# A minibinder against a Bacillaceae GNAT family N-acetyltransferase

The target was a GNAT family N-acetyltransferase from Bacillaceae.

Target sequence: MNFWEREGFTISTEKQYLNLEVIHAFLSGDSYWARGISLDTVKKSIEKSSICFGLYEGNPVKEDAKQVGFARVISDFVRFAWIMDVFVLPEYRGLGLSKWMMETLTEESDLKNVKKMMLCTFDAHRLYEQYGFQSIDDPEIFMQRKK

Starting binder sequence: QRARLRALFDEYEPLRKELREAAFTTESPEEKAFIRDEVLTKLRAVPGDDYDLDDYTVEQVEQAIALAREALAELRRLRQ

Modelled complex:
Amino acid sequence: MNFWEREGFTISTEKQYLNLEVIHAFLSGDSYWARGISLDTVKKSIEKSSICFGLYEGNPVKEDAKQVGFARVISDFVRFAWIMDVFVLPEYRGLGLSKWMMETLTEESDLKNVKKMMLCTFDAHRLYEQYGFQSIDDPEIFMQRKK
Amino acid sequence: QRARLRALFDEYEPLRKELREAAFTTESPEEKAFIRDEVLTKLRAVPGDDYDLDDYTVEQVEQAIALAREALAELRRLRQ
């Protein structure tokens, strides 16, 4: 299944419906983690993501539906999934859409049996905990390389 | 009631955004301890941009706004 509908909104995993301008504007201008990201980098990140979730007001198959949210996942669909760039546009918050997107993502047929799912958040722990995420027990085993 | 909650979240979101940006960009150990370990831990109950209005009360969001404003004021003092 690659389309879900609820209360006038649609989630789709079809990359063809993604609105690159909407995603870039949010990540570059409004996000705290990707401020200043170039359009080309956003385009490449979407192309290289294993699966993306677009959230739309209306149905993008039937009409020119407005994209109002997004998530992307890098995964081998077996051992790891890394969830990134999760957002709902400010004017659409408070409607339970982020919860619905996480519900959909964690139950999606390619992702629901992945051994480990990871994400980073500074302040949305209450949202993700509802879907089985928790702070890592031993953060010192994680290492990063910055360029 | 929902209209009031939405207005409160509209007030809260920019405050939370400023704290998140500070938390993301700081290299100061004092600011890290304050923002990441104290302030954001207390504010985890009321997130700024991934929420459902039905999960919260007016009082919870009012308390979060007050805490966020106090935290921003303290952050400005630390940076002087």

All structures and changes in binding described here were predicted by a computational model, and none was measured.

## The binder's loop and its neighbors

The first mutant carried Asp55Tyr in the binder, and its predicted binding was much weaker than that of the parent, the best design at the time. Asp55 sat in the binder's loop and formed a salt bridge with target Lys99. The mutant could not be placed reliably, but exchanging a small acid for a bulky neutral ring presumably cost that charge pair.

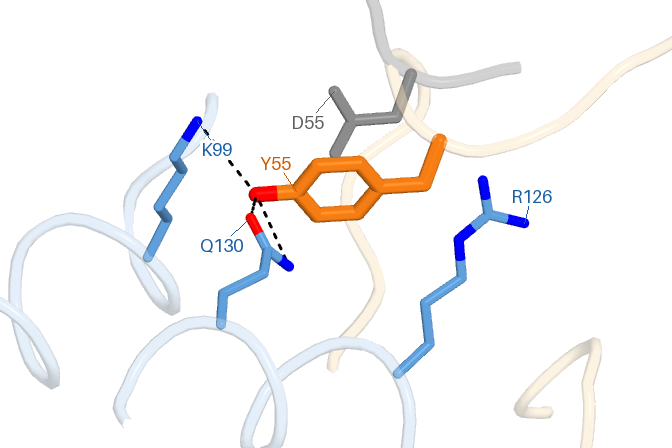
Asp55Tyr near target Lys99, Arg126 and Gln130, with the old side chain in gray, the new one in orange and target residues in blue. Each close-up shows one of several predicted models, with close polar atoms joined by dashes; the text counts only contacts that most of the models share.

Glu21Ser/Asp49Trp/Asp55Tyr was also strongly disfavored by the calculation. In the parent, Glu21 on helix 1 paired with target Arg35, while Asp49 in the loop lay against target Arg93 and hydrogen-bonded to it through the backbone. The mutant's position was uncertain. Since Asp55Tyr alone had caused a large loss, we learned little about the other two substitutions.

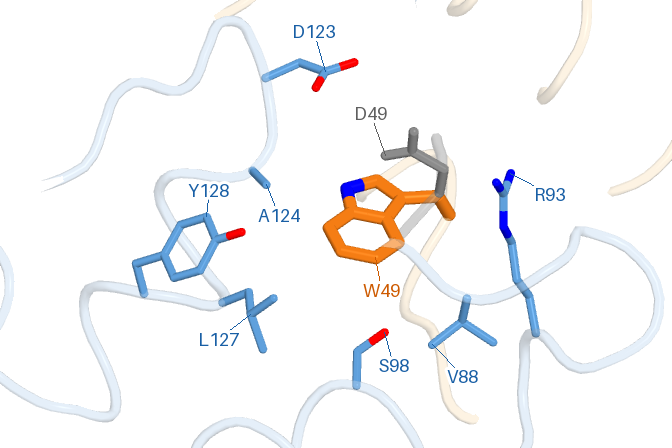
Asp49Trp among target residues including Arg93, Asp123 and Leu127.

With Tyr51Lys, the binder was less likely to bind, by the model. The loop's Tyr51 had rested against target Arg93 and Gly94. No dependable arrangement emerged for the mutant, though lysine would give up the flat ring and bring a positive charge near an arginine, either of which could have hurt.

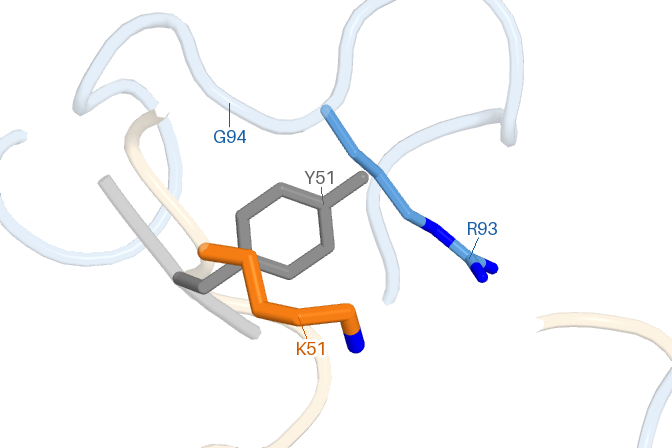
Tyr51Lys beside target Arg93 and Gly94.

Arg44Asn left predicted binding about where it was. Arg44, in the loop, had leaned on target His125, whereas the shorter asparagine only grazed target His125, Arg126 and Glu129. Binder Leu40 meanwhile came against target Phe122, which may have offset the loss. The parent was kept.

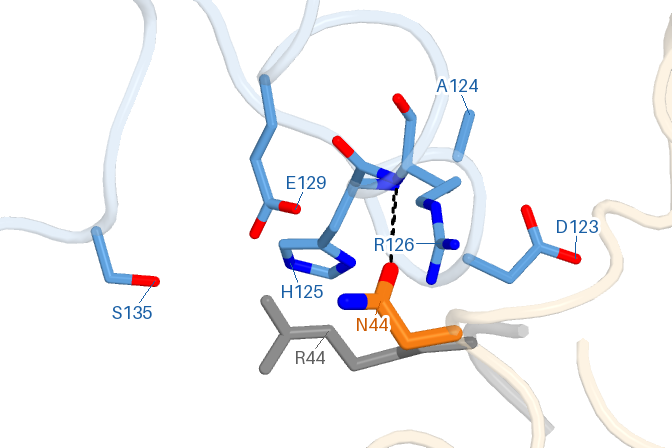
Arg44Asn with target His125, Arg126, Glu129 and their neighbors.

The calculation disfavored Ala45Trp/Tyr51Gln/Leu53Thr. In the parent's loop, the backbone of Ala45 hydrogen-bonded to target Arg126, Tyr51 covered target Arg93 and Gly94, and Leu53 both touched that glycine and bonded to it backbone to backbone. The mutant had no trustworthy placement. Losing the Tyr51 ring again may have mattered, but the three effects could not be separated.

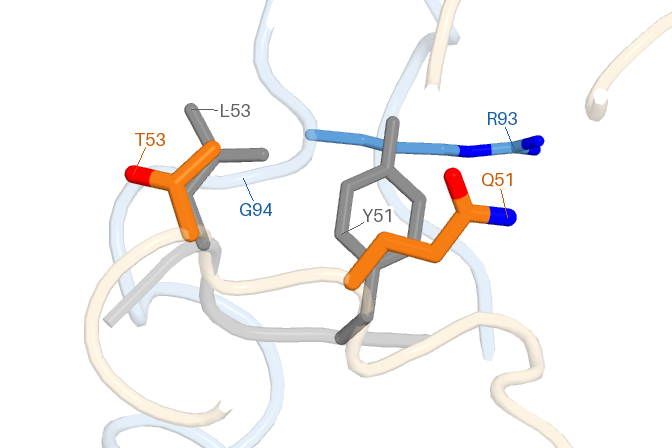
Tyr51Gln and Leu53Thr beside target Arg93 and Gly94.

Predicted binding was weaker for Arg6Tyr/Glu13Arg/Leu53Arg. On helix 1, Arg6 had hydrogen-bonded to the backbone of target Arg93, and Glu13 had just brushed that residue; Leu53 lay on target Gly94. The new geometry was unresolved. Losing the Arg6 bond or adding arginines near target Arg93 could each have contributed.

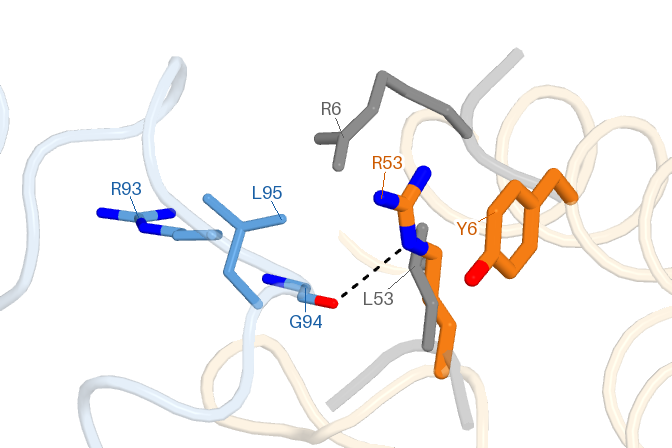
Arg6Tyr and Leu53Arg near target Arg93, Gly94 and Leu95.

Glu13Ile/Asp49Pro/Tyr56Phe made the binder less likely to bind, by the model. Glu13 and Tyr56 had only marginal contact with target Arg93 and Arg126, respectively, while Asp49 held a backbone hydrogen bond to target Arg93. Proline might have distorted the loop there, but with no reliable structure and three substitutions, that remained a guess.

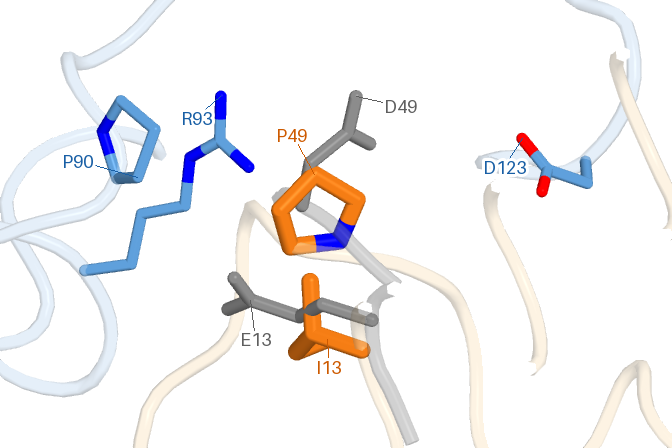
Glu13Ile and Asp49Pro near target Pro90, Arg93 and Asp123.

## The helices facing target Phe122 and Asp123

Arg36Tyr was favored by the calculation and became the parent. Arg36, on helix 2, had made no lasting contact, whereas the tyrosine settled against target Phe122. Binder Leu40 joined it there, and binder Gly48 gained a backbone hydrogen bond with target Asp123. Binder Arg20 stopped packing against target Asp123, and binder Phe24 against target Trp33. An aromatic partner for the phenylalanine, covering its nonpolar surface, probably outweighed those losses.

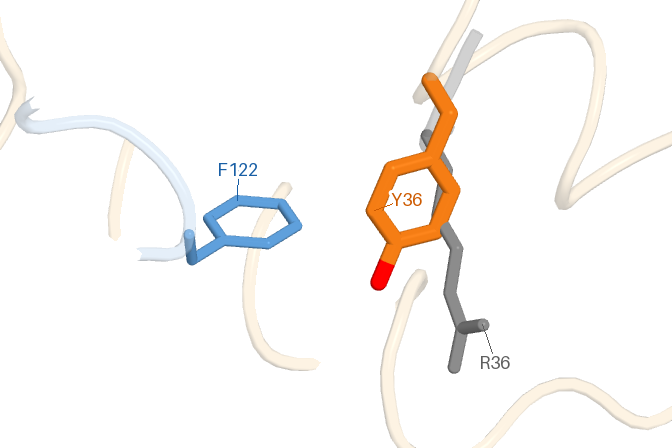
Arg36Tyr beside target Phe122.

For Glu13Ala/Arg20Lys/Leu53Pro, predicted binding was stronger, and all three substitutions were carried forward. Ala13 gave up a faint contact with target Arg93. Lys20, on helix 1, kept the arginine's contacts with target Tyr32 and Phe122 and its salt bridge to target Asp123, and now also packed against that aspartate. Pro53 stayed on target Gly94 but, having no amide hydrogen, lost the backbone bond.

Elsewhere, binder Lys17 bonded to the backbone of target Asp30 and binder Glu21 met target Tyr32, while hydrogen bonds from binder Arg16, Ala45 and Gly48 dropped away. Proline may have stiffened the loop usefully, but no substitution could be credited alone.

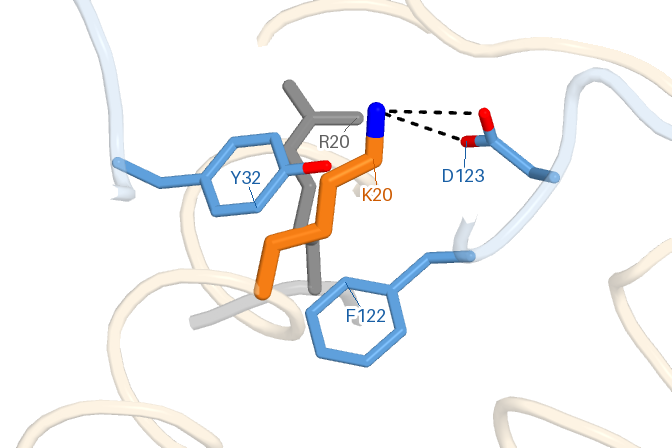
Arg20Lys with target Tyr32, Phe122 and Asp123.

## Loop side chains and the aromatic patch

Asp50Glu made the binder far less likely to bind, by the model. Asp50 was tucked against target Val88, Arg93 and Ser98, hydrogen-bonding to the backbone of target Gly94 and Ser98 and to the serine's side chain. The mutant could not be positioned with confidence. Glutamate kept the charge, so its extra methylene probably carried the carboxylate past a closely fitted set of partners.

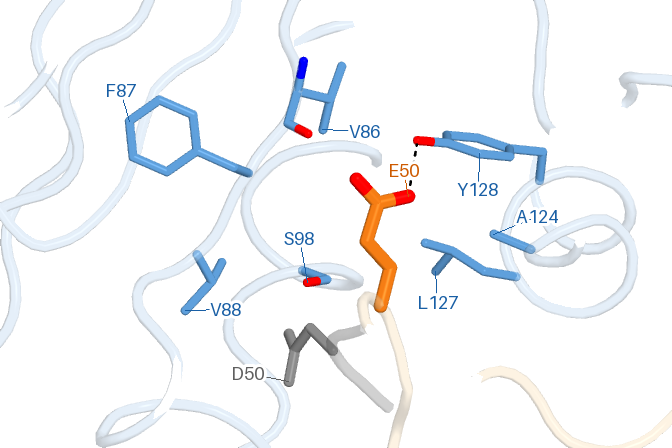
Asp50Glu among target residues including Val88, Ser98 and Leu127.

Arg44Asn, now made in this parent, was again neither favored nor disfavored by the calculation, and was not adopted. Arg44 had touched target His125 and hydrogen-bonded to target Ser135. Asparagine kept only the histidine contact, suggesting that the bond to the serine was dispensable.

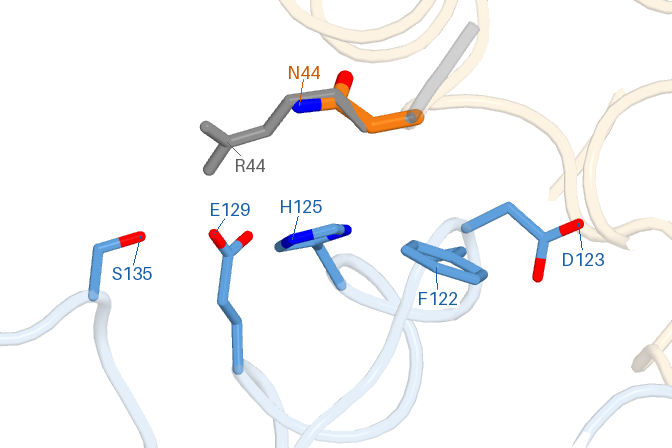
Arg44Asn near target His125, Glu129 and Ser135.

With Phe24Asp, predicted binding was much weaker. Phe24, on helix 1, had nestled among target Tyr32, Trp33 and Phe122. The model found no convincing placement for the mutant. A small charged group would cover those rings poorly and be costly to remove from water, which plausibly explained the loss.

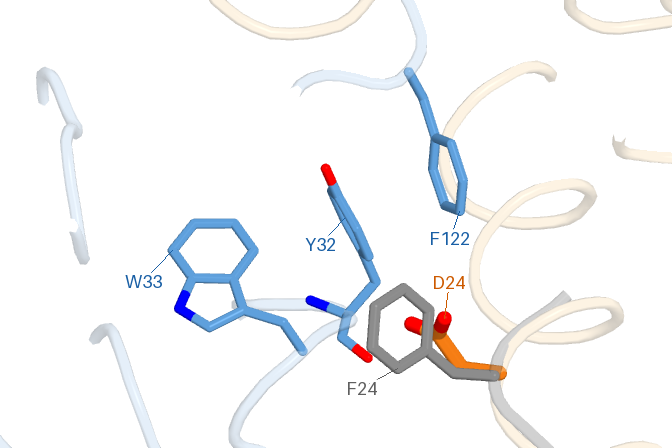
Phe24Asp, laid onto the parent's pose, with target Tyr32, Trp33 and Phe122.

The calculation strongly disfavored Asp52Gln. In the loop, Asp52 had lain against target Gly96 and Lys99 and formed a salt bridge with the lysine. The mutant's contacts were uncertain, but glutamine is longer and uncharged. As with Asp55Tyr, removing an acid facing this lysine appeared to be expensive.

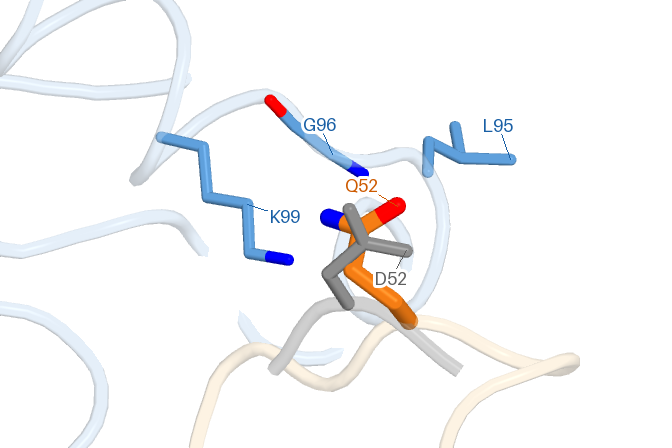
Asp52Gln beside target Leu95, Gly96 and Lys99.

Arg44Leu left the binder much less likely to bind, by the model. It removed the arginine that reached target His125 and Ser135, and gave no reliable complex. Because asparagine had been tolerated twice, lost charge or reach could hardly be the whole reason. More likely, a branched hydrocarbon suited these polar surroundings, or the loop's shape, poorly.

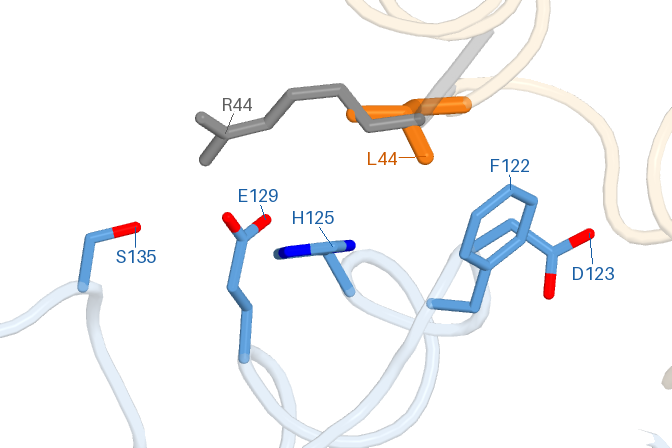
Arg44Leu near target His125, Glu129 and Ser135.

## Along the loop from Val46 to Asp55

Predicted binding was essentially unchanged by Asp55Glu, so the parent stayed. Glutamate preserved the aspartate's salt bridge with target Lys99 and hydrogen bond to target Gln130. It also reached target Arg126, adding packing, a salt bridge and a backbone hydrogen bond, while binder Asp52 slipped off target Gly96. Set beside Asp55Tyr, this suggested that charge mattered more here than exact length.

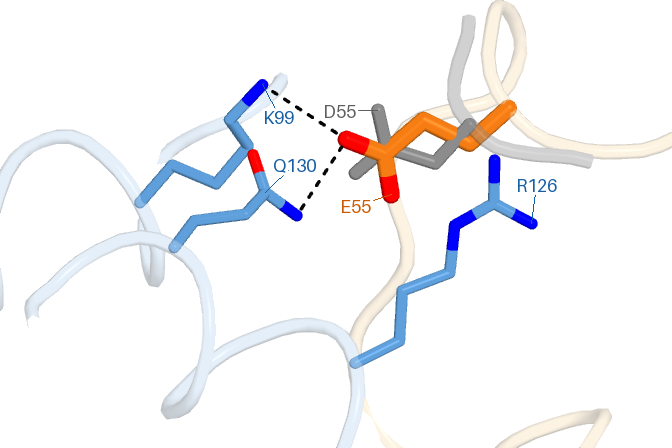
Asp55Glu with target Lys99, Arg126 and Gln130.

Val46Ala was about as likely to bind as the parent, by the model, and was not retained. Valine had only skimmed target Asp123, and alanine was similarly peripheral to target Asp123 and Arg126. Binder Asp49, Tyr51 and Asp55 gained contacts, while binder Lys17 and Phe24 lost some. The valine side chain seemed to contribute little.

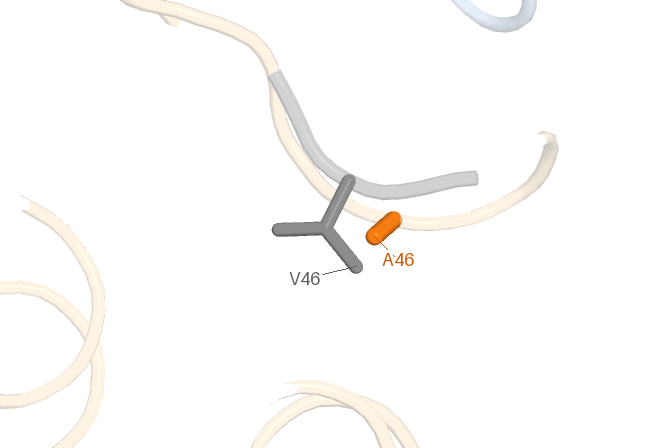
Val46Ala, with no target residue close enough to be drawn.

Val46Ala/Pro47Asp/Asp50Asn was heavily disfavored by the calculation. Ala46 made no persistent contact, and position 47 moved from touching target Asp123 to touching target Ala124. Asn50 still hydrogen-bonded to target Ser98 and now touched target Leu127, but it lost the aspartate's bonds to the target backbone and its fit against target Val88 and Arg93.

Since Val46Ala alone had been neutral, suspicion fell on the other two substitutions. An amide may have been a poor replacement for a carboxylate accepting backbone hydrogen bonds, and trading proline for an acid near target Asp123 may also have hurt.

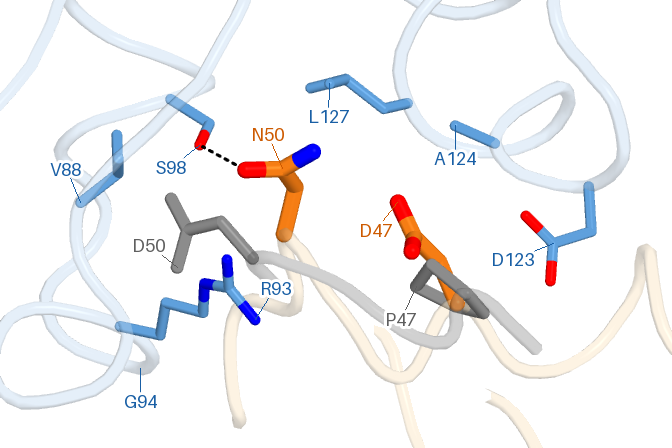
Pro47Asp and Asp50Asn among target residues including Gly94, Ser98, Asp123 and Ala124.

Pro53Ile gave much weaker predicted binding. Like proline, isoleucine rested on target Gly94, and it even restored the backbone hydrogen bond that leucine had made. However, binder Asp50 shifted from target Val88 and Arg93 toward target Leu127, and binder Gly48 lost a backbone bond to target Asp123. Despite new contacts from binder Arg16 and Asp49, the proline ring may have been better at holding the loop in a shape that seated Asp50.

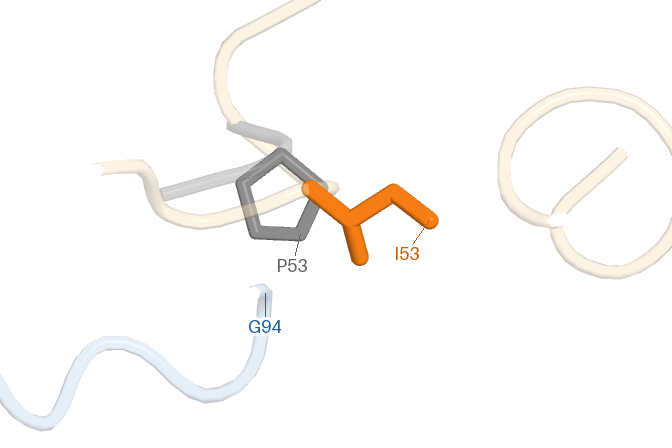
Pro53Ile beside target Gly94.

## Helix 1 opposite target Asp123

With Arg16Met, the binder was more likely to bind, by the model, and the substitution was kept. Arg16 had formed a salt bridge with target Asp123 and a hydrogen bond to the backbone of target Phe122. Methionine retained only the packing against the aspartate, so the contacts did not explain the gain. Binder Lys20 already paired with that acid, perhaps making another positive charge unnecessary.

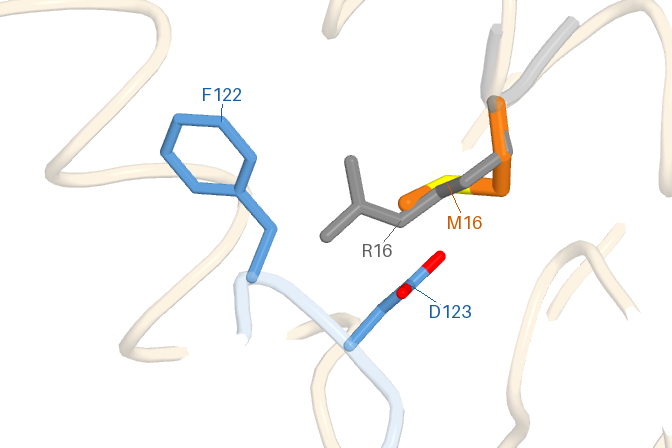
Arg16Met near target Phe122 and Asp123.

## What this target wants from a binder

The best design carried Glu13Ala/Arg16Met/Arg20Lys/Arg36Tyr/Leu53Pro. Its predicted binding was far stronger than that of the starting design, and its interface was modelled with confidence.

Final binder sequence: QRARLRALFDEYAPLMKELKEAAFTTESPEEKAFIYDEVLTKLRAVPGDDYDPDDYTVEQVEQAIALAREALAELRRLRQ

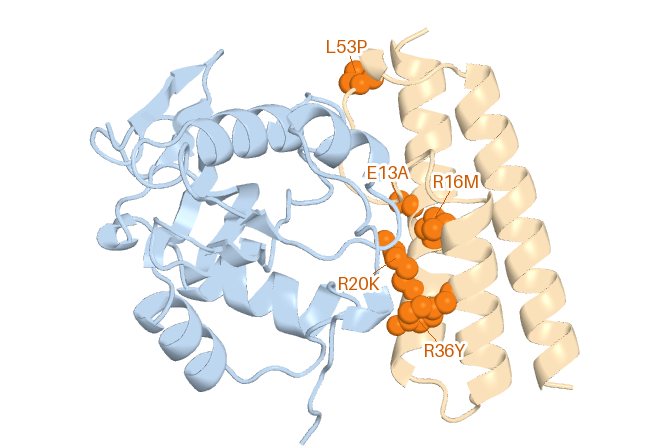
The whole final complex, with the target in pale blue, the binder in pale orange and side chains that differ from the start as orange spheres.

The predictions favored aromatic cover for the target's aromatic patch: binder Phe24 against target Tyr32, Trp33 and Phe122, and binder Tyr36 against Phe122. On the binder's first helix, they favored methionine over arginine at position 16. Binder Lys17, Lys20 and Glu21 paired with target Asp30, Asp123 and Arg35, respectively, although none was tested alone.

In the binder's loop, the predictions favored aspartate specifically at position 50, bonded to target Gly94 and Ser98, and acids at 52 and 55 facing target Lys99, with either length acceptable at 55. They also favored tyrosine at 51 over target Arg93 and Gly94, proline at 53, and a polar side chain at 44. Position 46 tolerated a smaller residue.

The changes to avoid, by the model, were putting an acid in the aromatic patch, lengthening binder Asp50, removing the acids that faced target Lys99, or placing leucine at binder position 44, lysine at 51 or isoleucine at 53.